# Fitting a nanobody to the strand and helices of PqqD

How does a protein loop grip a surface that is part exposed backbone and part greasy side chains? A strand offers hydrogen bonds that need precise alignment, while the helices beside it mix leucines with acidic aspartates. This site on coenzyme PQQ synthesis protein D (PqqD), from Amycolatopsis cihanbeyliensis, poses both problems at once.

Target sequence: MTFHEHVTMTETDYGVVLLDLRSGQYFQLNPTAATVVRILRDGGDVAGAVDAVVGAFDVDRQRAEQDVTALLSDLRDSGVLAP

Starting nanobody: QVQLQESGGGLVQAGGSLRLSCAASGSDIIVLANGWYRQAPGKQRELLASITSGGSTNYADSVKDRFTISRDNAKNTVYLQINSLKPEDTAVYYCNSEGEAPYYDNVIYWGQGTQVTVSS

Backbone model:
Amino acid sequence: MTFHEHVTMTETDYGVVLLDLRSGQYFQLNPTAATVVRILRDGGDVAGAVDAVVGAFDVDRQRAEQDVTALLSDLRDSGVLAP
Amino acid sequence: QVQLQESGGGLVQAGGSLRLSCAASGSDIIVLANGWYRQAPGKQRELLASITSGGSTNYADSVKDRFTISRDNAKNTVYLQINSLKPEDTAVYYCNSEGEAPYYDNVIYWGQGTQVTVSS
Repeated sequence: MTFHEHVTMTETDYGVVLLDLRSGQYFQLNPTAATVVRILRDGGDVAGAVDAVVGAFDVDRQRAEQDVTALLSDLRDSGVLAP
Repeated sequence: QVQLQESGGGLVQAGGSLRLSCAASGSDIIVLANGWYRQAPGKQRELLASITSGGSTNYADSVKDRFTISRDNAKNTVYLQINSLKPEDTAVYYCNSEGEAPYYDNVIYWGQGTQVTVSS
């Protein structure tokens, strides 16, 4: 999975920010979303993102899978993720 | 996902008025603020007016006596009344919406813009 070329990712003191340079759409990720996006940036897959969420937060794997799946769907619908 | 659509632009003679509309549709966000901006060719996008969810407004000094921002929550629409128009007001006018959503502590969505052209 990759970001569209016009989307930038910035690490900030407040977490991860995604910016669409063409549209100006701006997304400040919450901690769970930031964990997922960092894994994808580094070449990880959905399973790796779920592992990272389970390891970083006090959630069971089924909940983590649901959250990761929903987030990725939203990022695609927002035009952040490339097809 | 929020989609914003501006309308109400067009060609108008100097001294005239327009009411710009920004209609929001799409998924649920908790809206914290709306803004109107403009961008003339070769210039940076400039903030004109903002309105918070609590109704507080703010205006750029260049437009404060001529422009009025308002919101109709029943229609999910934000308005900008632009009066006493001058040729230097010619620009593409954009609205935005800032808020909170699932997975995001802050989001900002922008519309596509509506052209305002003021003839001398």

The structures here are computed rather than measured, so read every effect on binding as a prediction. Numbering runs sequentially along each chain, not by an antibody scheme.

The nanobody's CDR3 loop runs along target residues G24 to N30 and reaches toward the helical A70, L71, D74 and L75. Each round makes substitutions in the parent, the best design so far.

## The paired strand

Round 1. Could you say whether D105→S with N106→S, both in CDR3, is a favourable change?

Prediction: No, unfavourable. Both serines keep the backbone hydrogen bonds to target Q28, and S105 adds further bonds to it. However, position 105 stops packing against target Q28 and N30, and position 106 leaves Y26. The extra hydrogen bonds apparently cannot repay that lost packing, though neither substitution can be blamed alone.

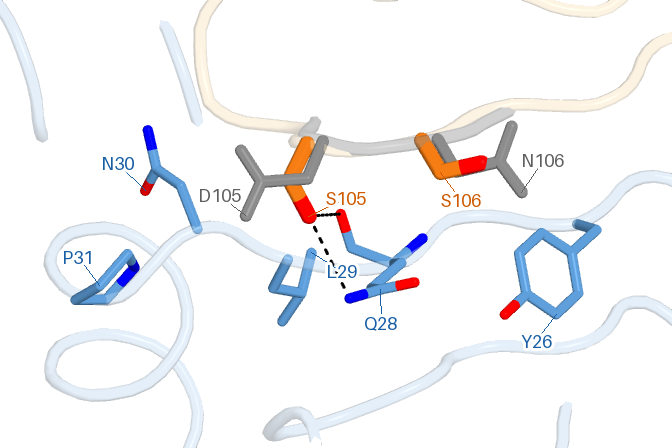
D105→S and N106→S beside target Y26, Q28 and N30, with old side chains gray, new ones orange and target residues blue. In every panel, a dashed line is a polar contact in that particular model; the text follows the consensus of the predictions, so the two can differ.

Round 2. If Y109→S were made at the end of CDR3, would binding suffer?

Prediction: Yes, severely. The tyrosine rests against target Q25 and F27, whereas the serine variant finds no dependable docking position. Serine is probably too short and polar to cover the F27 ring.

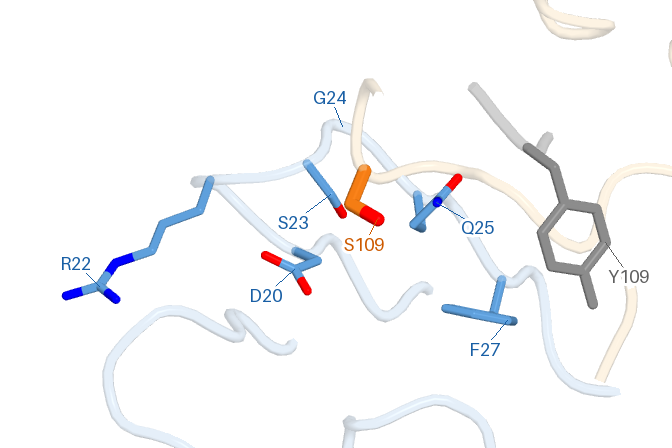
Y109→S overlaid on the parent's pose, near target Q25 and F27.

## The tyrosines of CDR3

Round 3. Which binds more tightly, the parent or a variant with Y103→T and D105→G?

Prediction: The parent, by far. Its Y103 lies against target A70 and L71 and bonds to N30 through the backbone, while D105 packs on Q28 and N30. The variant cannot be placed reliably. Losing the ring and adding a flexible glycine could each be responsible.

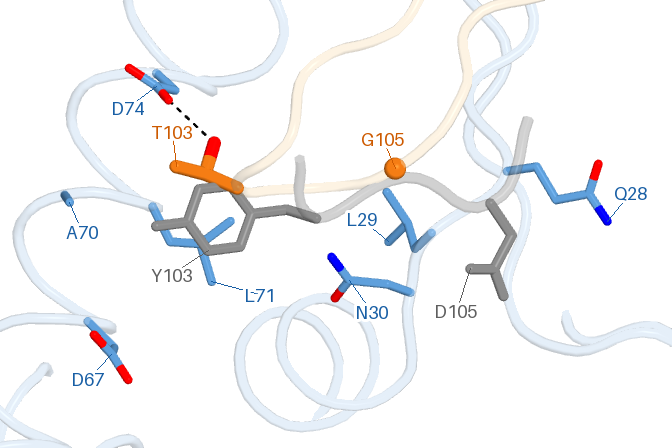
Y103→T and D105→G near target Q28, N30, A70 and L71.

Round 4. What is your verdict on Y104→R: a help, a hindrance or neither?

Prediction: A major hindrance. Y104 nestles among target F27, L29, D74 and L75 and hydrogen-bonds to D74. Arginine might seem a natural partner for that aspartate, but the model yields no trustworthy complex. A charged, flexible chain presumably suits the largely hydrophobic surroundings poorly.

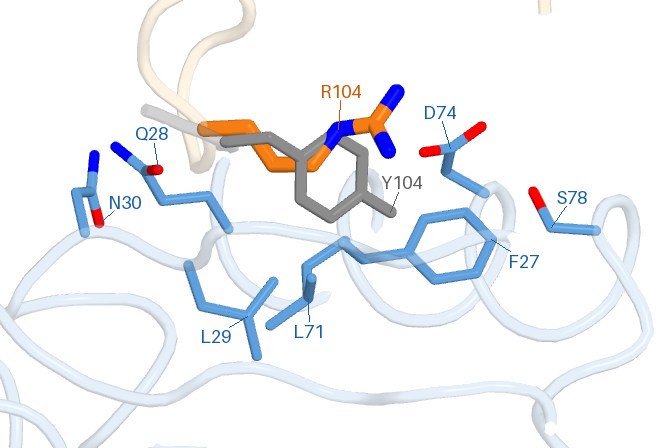
Y104→R among target F27, L29, L71 and D74.

Round 5. Would Y104→H help or hurt the interaction?

Prediction: It would hurt badly. Histidine retains a ring, yet the binding mode is again uncertain. Smaller and more polar than tyrosine, it probably cannot both fill the space by target F27, L29 and L75 and reach D74.

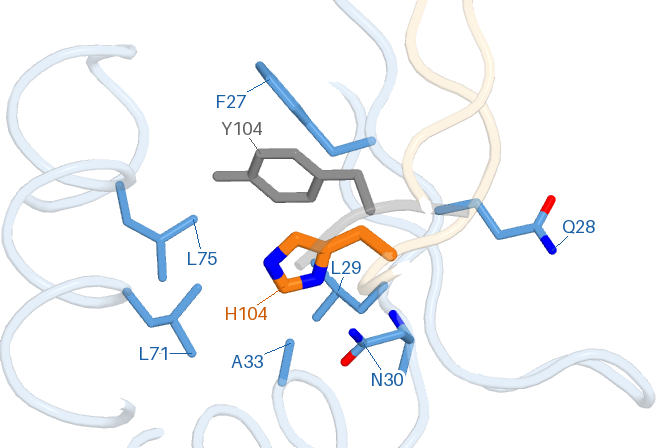
Y104→H superimposed on the parent's pose, with target F27, L29 and L75.

Round 6. Is Y109→A a favourable change?

Prediction: No, strongly unfavourable. Alanine lacks serine's polarity but likewise gives no credible docking. That points to missing bulk against target Q25 and F27 as the shared problem.

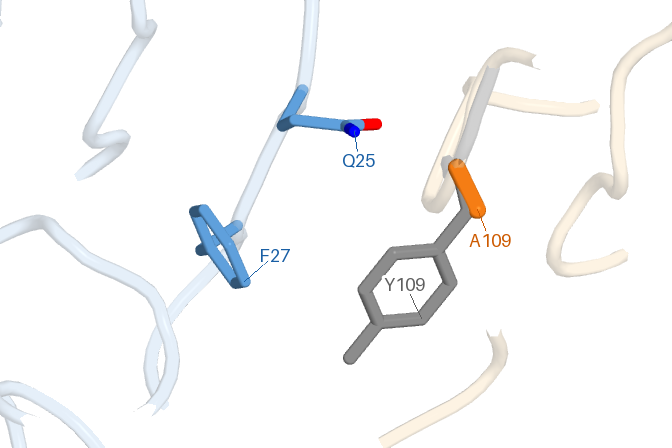
Y109→A placed on the parent's pose, beside target Q25 and F27.

Round 7. If Y103→D and D105→S were made together, would binding suffer?

Prediction: Yes, greatly. No convincing arrangement emerges. Aspartate would replace the ring on target A70 and L71 with a negative charge near an already acidic helix. That is a plausible cause, but the serine's share is not separated.

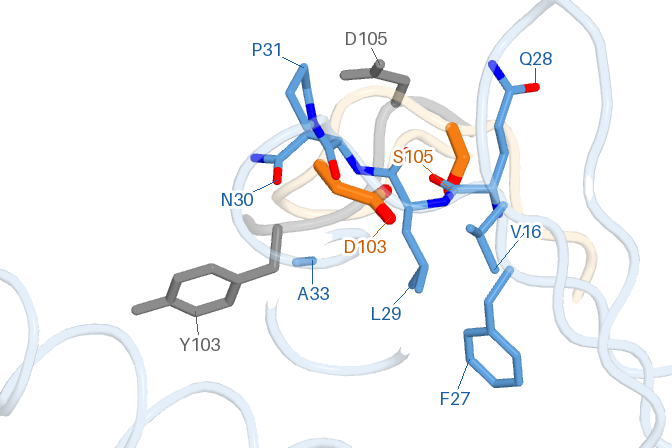
Y103→D and D105→S overlaid on the parent's pose, near target Q28, L29 and N30.

Round 8. Compare the Y103→F plus Y104→R variant with the parent: which binds more tightly?

Prediction: The parent, by a wide margin. The variant's placement is unresolved. Y104→R had the same effect alone, probably by disrupting the fit against target F27 and L29, so this round says little about phenylalanine at 103.

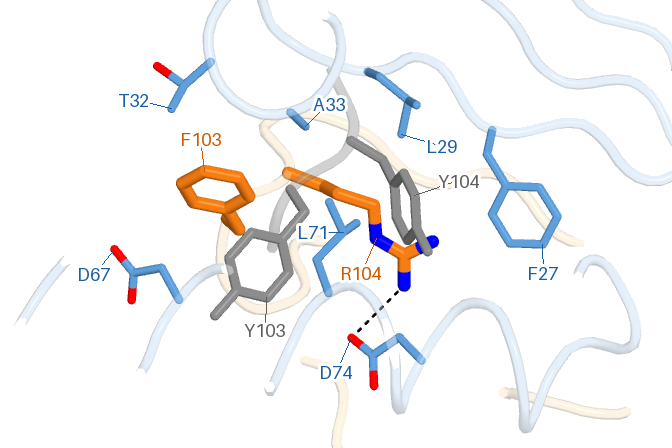
Y103→F and Y104→R near target F27, L29, L71 and D74.

Round 9. How would you judge Y109→M: a help, a hindrance or neither?

Prediction: Neither, really. Methionine packs against target Q25 and F27 just as tyrosine does. A long nonpolar side chain seems sufficient here, even without a ring. With no clear gain, the parent keeps Y109.

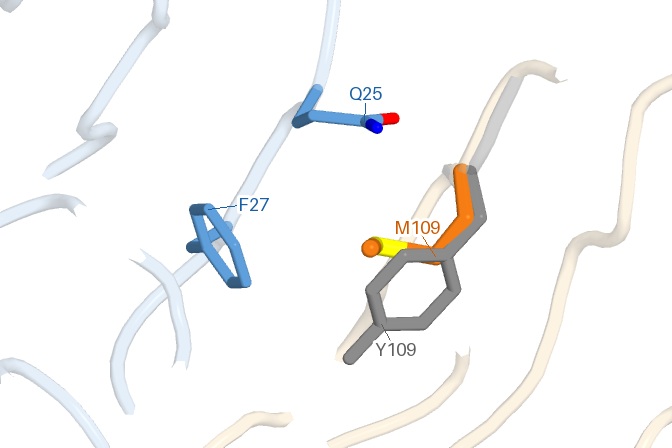
Y109→M against target Q25 and F27.

Round 10. Would Y103→T alone help or hurt?

Prediction: It would hurt a great deal. Even with D105 intact, the complex cannot be modelled with confidence, so round 3 did not need its glycine to fare poorly. Threonine is probably too short to replace the ring across target A70 and L71.

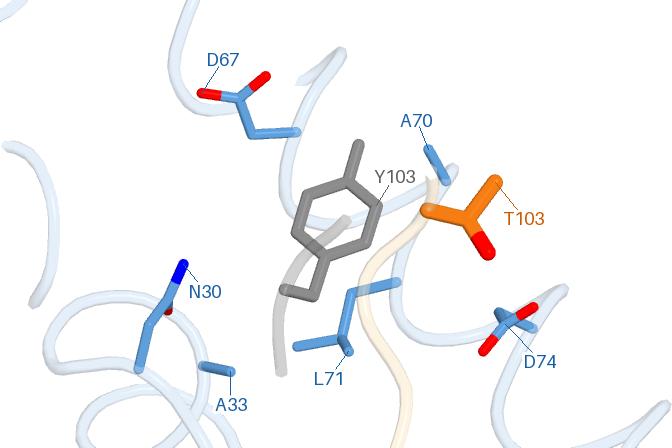
Y103→T superimposed on the parent's pose, with target N30, A70 and L71.

## Side chains along the strand

Round 11. Could you say whether N106→H is a favourable change?

Prediction: Yes, favourable. Like asparagine, histidine packs on target Y26 and Q28 and keeps the backbone bond to Q28. Nearby, binder Y104 gains contact with target L71. The imidazole may offer Y26 a broader surface, which would fit the loss of that contact with serine. H106 is carried forward in the new parent.

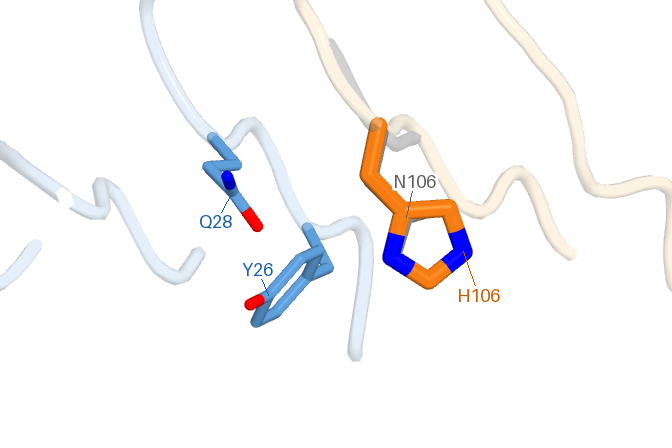
N106→H beside target Y26 and Q28.

Round 12. If Y103→F and I108→L were both made in CDR3, would binding suffer?

Prediction: No, it would hold steady. F103 keeps the backbone bond to target N30 and the packing on D67, A70 and L71 that Y103 makes in this parent. L108 retains its backbone bond to target Y26 but no longer packs against it. Elsewhere, binder Y104 loses target L71, and binder Q1 picks up S78. A level result can conceal opposing effects, and neither substitution is kept.

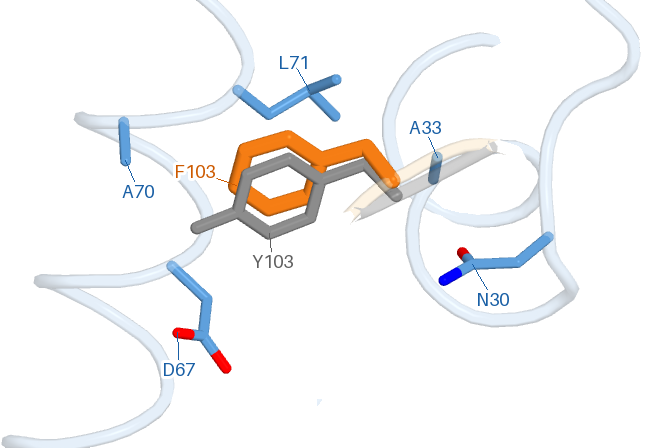
Y103→F near target N30, D67, A70 and L71.

Round 13. Which binds more tightly, the parent or a variant with I108→L and Y109→F?

Prediction: The parent does. L108 keeps both its bond and its packing with target Y26 this time, and F109 touches Q25 as well as F27, the only partner of Y109 in this parent. Binder Q1 loses a backbone hydrogen bond to target D74. The local contacts do not explain the decline, and either substitution could contribute.

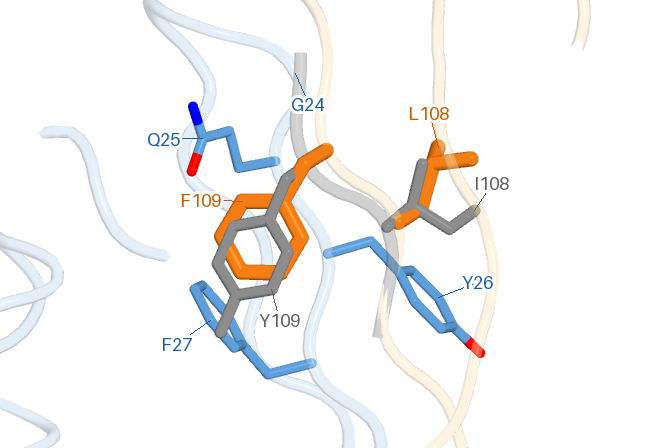
I108→L and Y109→F along target Q25, Y26 and F27.

Round 14. What about Y109→T: a help, a hindrance or neither?

Prediction: A hindrance. Threonine loses target F27 and only grazes Q25, while binder W110, in the adjoining framework, loses its hydrogen bond to the backbone of target G24. The penalty is milder than those for serine and alanine, but reach again appears to matter.

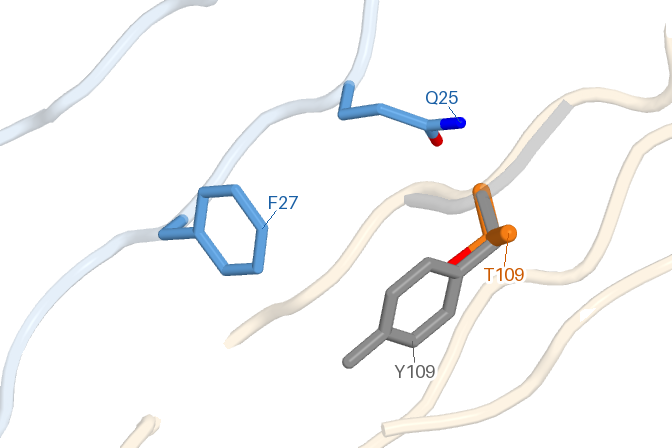
Y109→T beside target Q25 and F27.

## The helix face and the adjoining strand

Round 15. Would Y103→F on its own help or hurt?

Prediction: It would help. The ring still covers target D67, A70 and L71, and the backbone still bonds to N30. Binder Y104 loses target L71 and binder D105 stops packing on Q28, so the contacts do not account for the gain. Perhaps removing the hydroxyl spares the cost of partly burying it. Since round 12 used the same parent, I108→L probably cancelled this benefit there. F103 joins the parent.

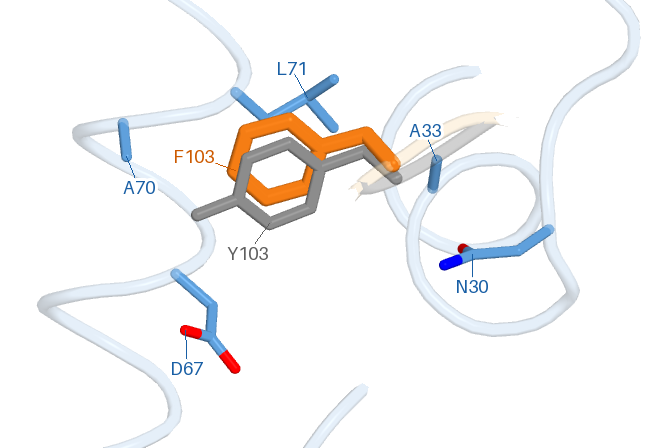
Y103→F against target D67, A70 and L71.

Round 16. Is I29→L in CDR1, together with P102→R in CDR3, a favourable change?

Prediction: Yes, favourable. Binder position 29 has no persistent target contact before or after. R102 preserves proline's backbone hydrogen bond to target N30 and adds a salt bridge to D67, while binder W110 gains packing on target Q25. The charge pair is the likeliest explanation, although neither substitution is tested alone. Both are carried forward.

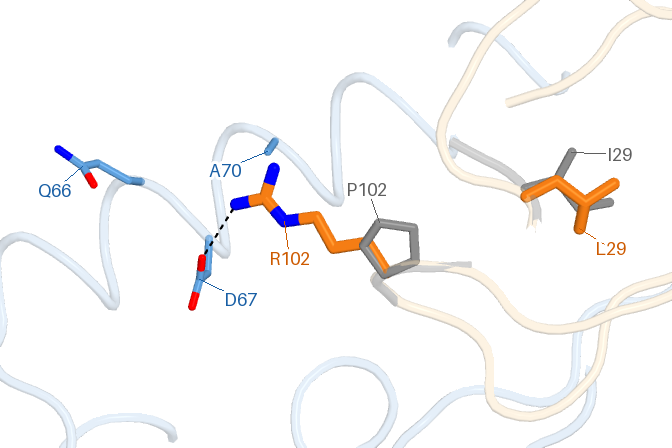
P102→R and I29→L, with target Q66, D67 and A70.

Round 17. If V107→I were made in CDR3, would binding suffer?

Prediction: Yes, it would. Isoleucine packs on target F27 as valine does, but binder Y109 loses F27 and W110 loses target Q25. New hydrogen bonds from binder Q1 to the backbone of target D77 and S78 apparently do not compensate. The extra carbon may crowd this stretch of the loop, and V107 stays.

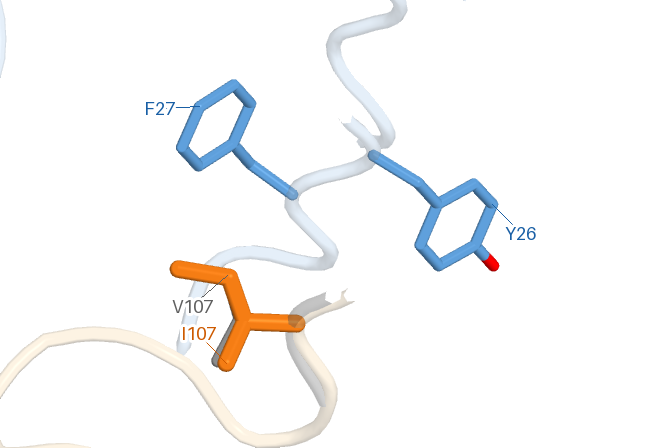
V107→I beside target Y26 and F27.

## What PqqD wants from a binder

The best design overall comes from round 16 and carries I29→L, P102→R, Y103→F and N106→H. It has a confidently modelled interface and is predicted to bind far better than the starting nanobody.

Final nanobody: QVQLQESGGGLVQAGGSLRLSCAASGSDLIVLANGWYRQAPGKQRELLASITSGGSTNYADSVKDRFTISRDNAKNTVYLQINSLKPEDTAVYYCNSEGEARFYDHVIYWGQGTQVTVSS

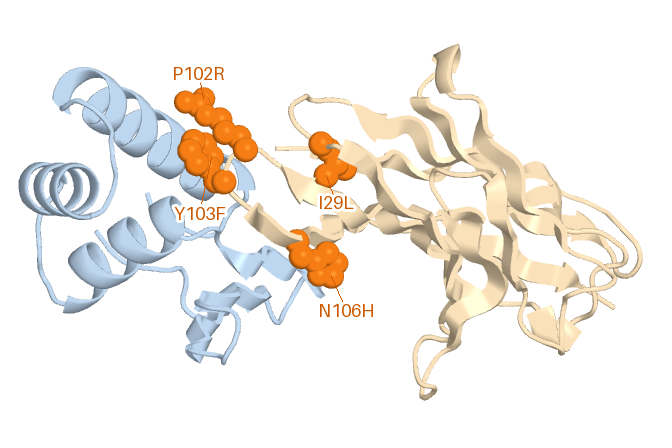
The final complex, with the target pale blue, the binder pale orange and side chains that differ from the start as orange spheres.

The predictions favour a CDR3 that pairs with the target's backbone, from binder 103 to target N30, 105 and 106 to Q28, and 108 to Y26, with framework W110 bonding to G24 and Q25.

On the helix side, they favour an aromatic ring at binder 103, preferably phenylalanine, over target A70 and L71. Tyrosine is preferred at 104, where it combines hydrophobic packing with a hydrogen bond to target D74. Arginine at 102 appears to suit target D67, though that evidence comes from a paired substitution.

Along the strand, the models prefer histidine at binder 106 against target Y26, valine at 107, and a long side chain such as tyrosine or methionine at 109 to cover target F27. They offer no reason to replace D105 or I108.

The substitutions they disfavour are short side chains at 103 or 109, arginine or histidine at 104, added bulk at 107, and serines at both 105 and 106, where new hydrogen bonds come at the expense of packing.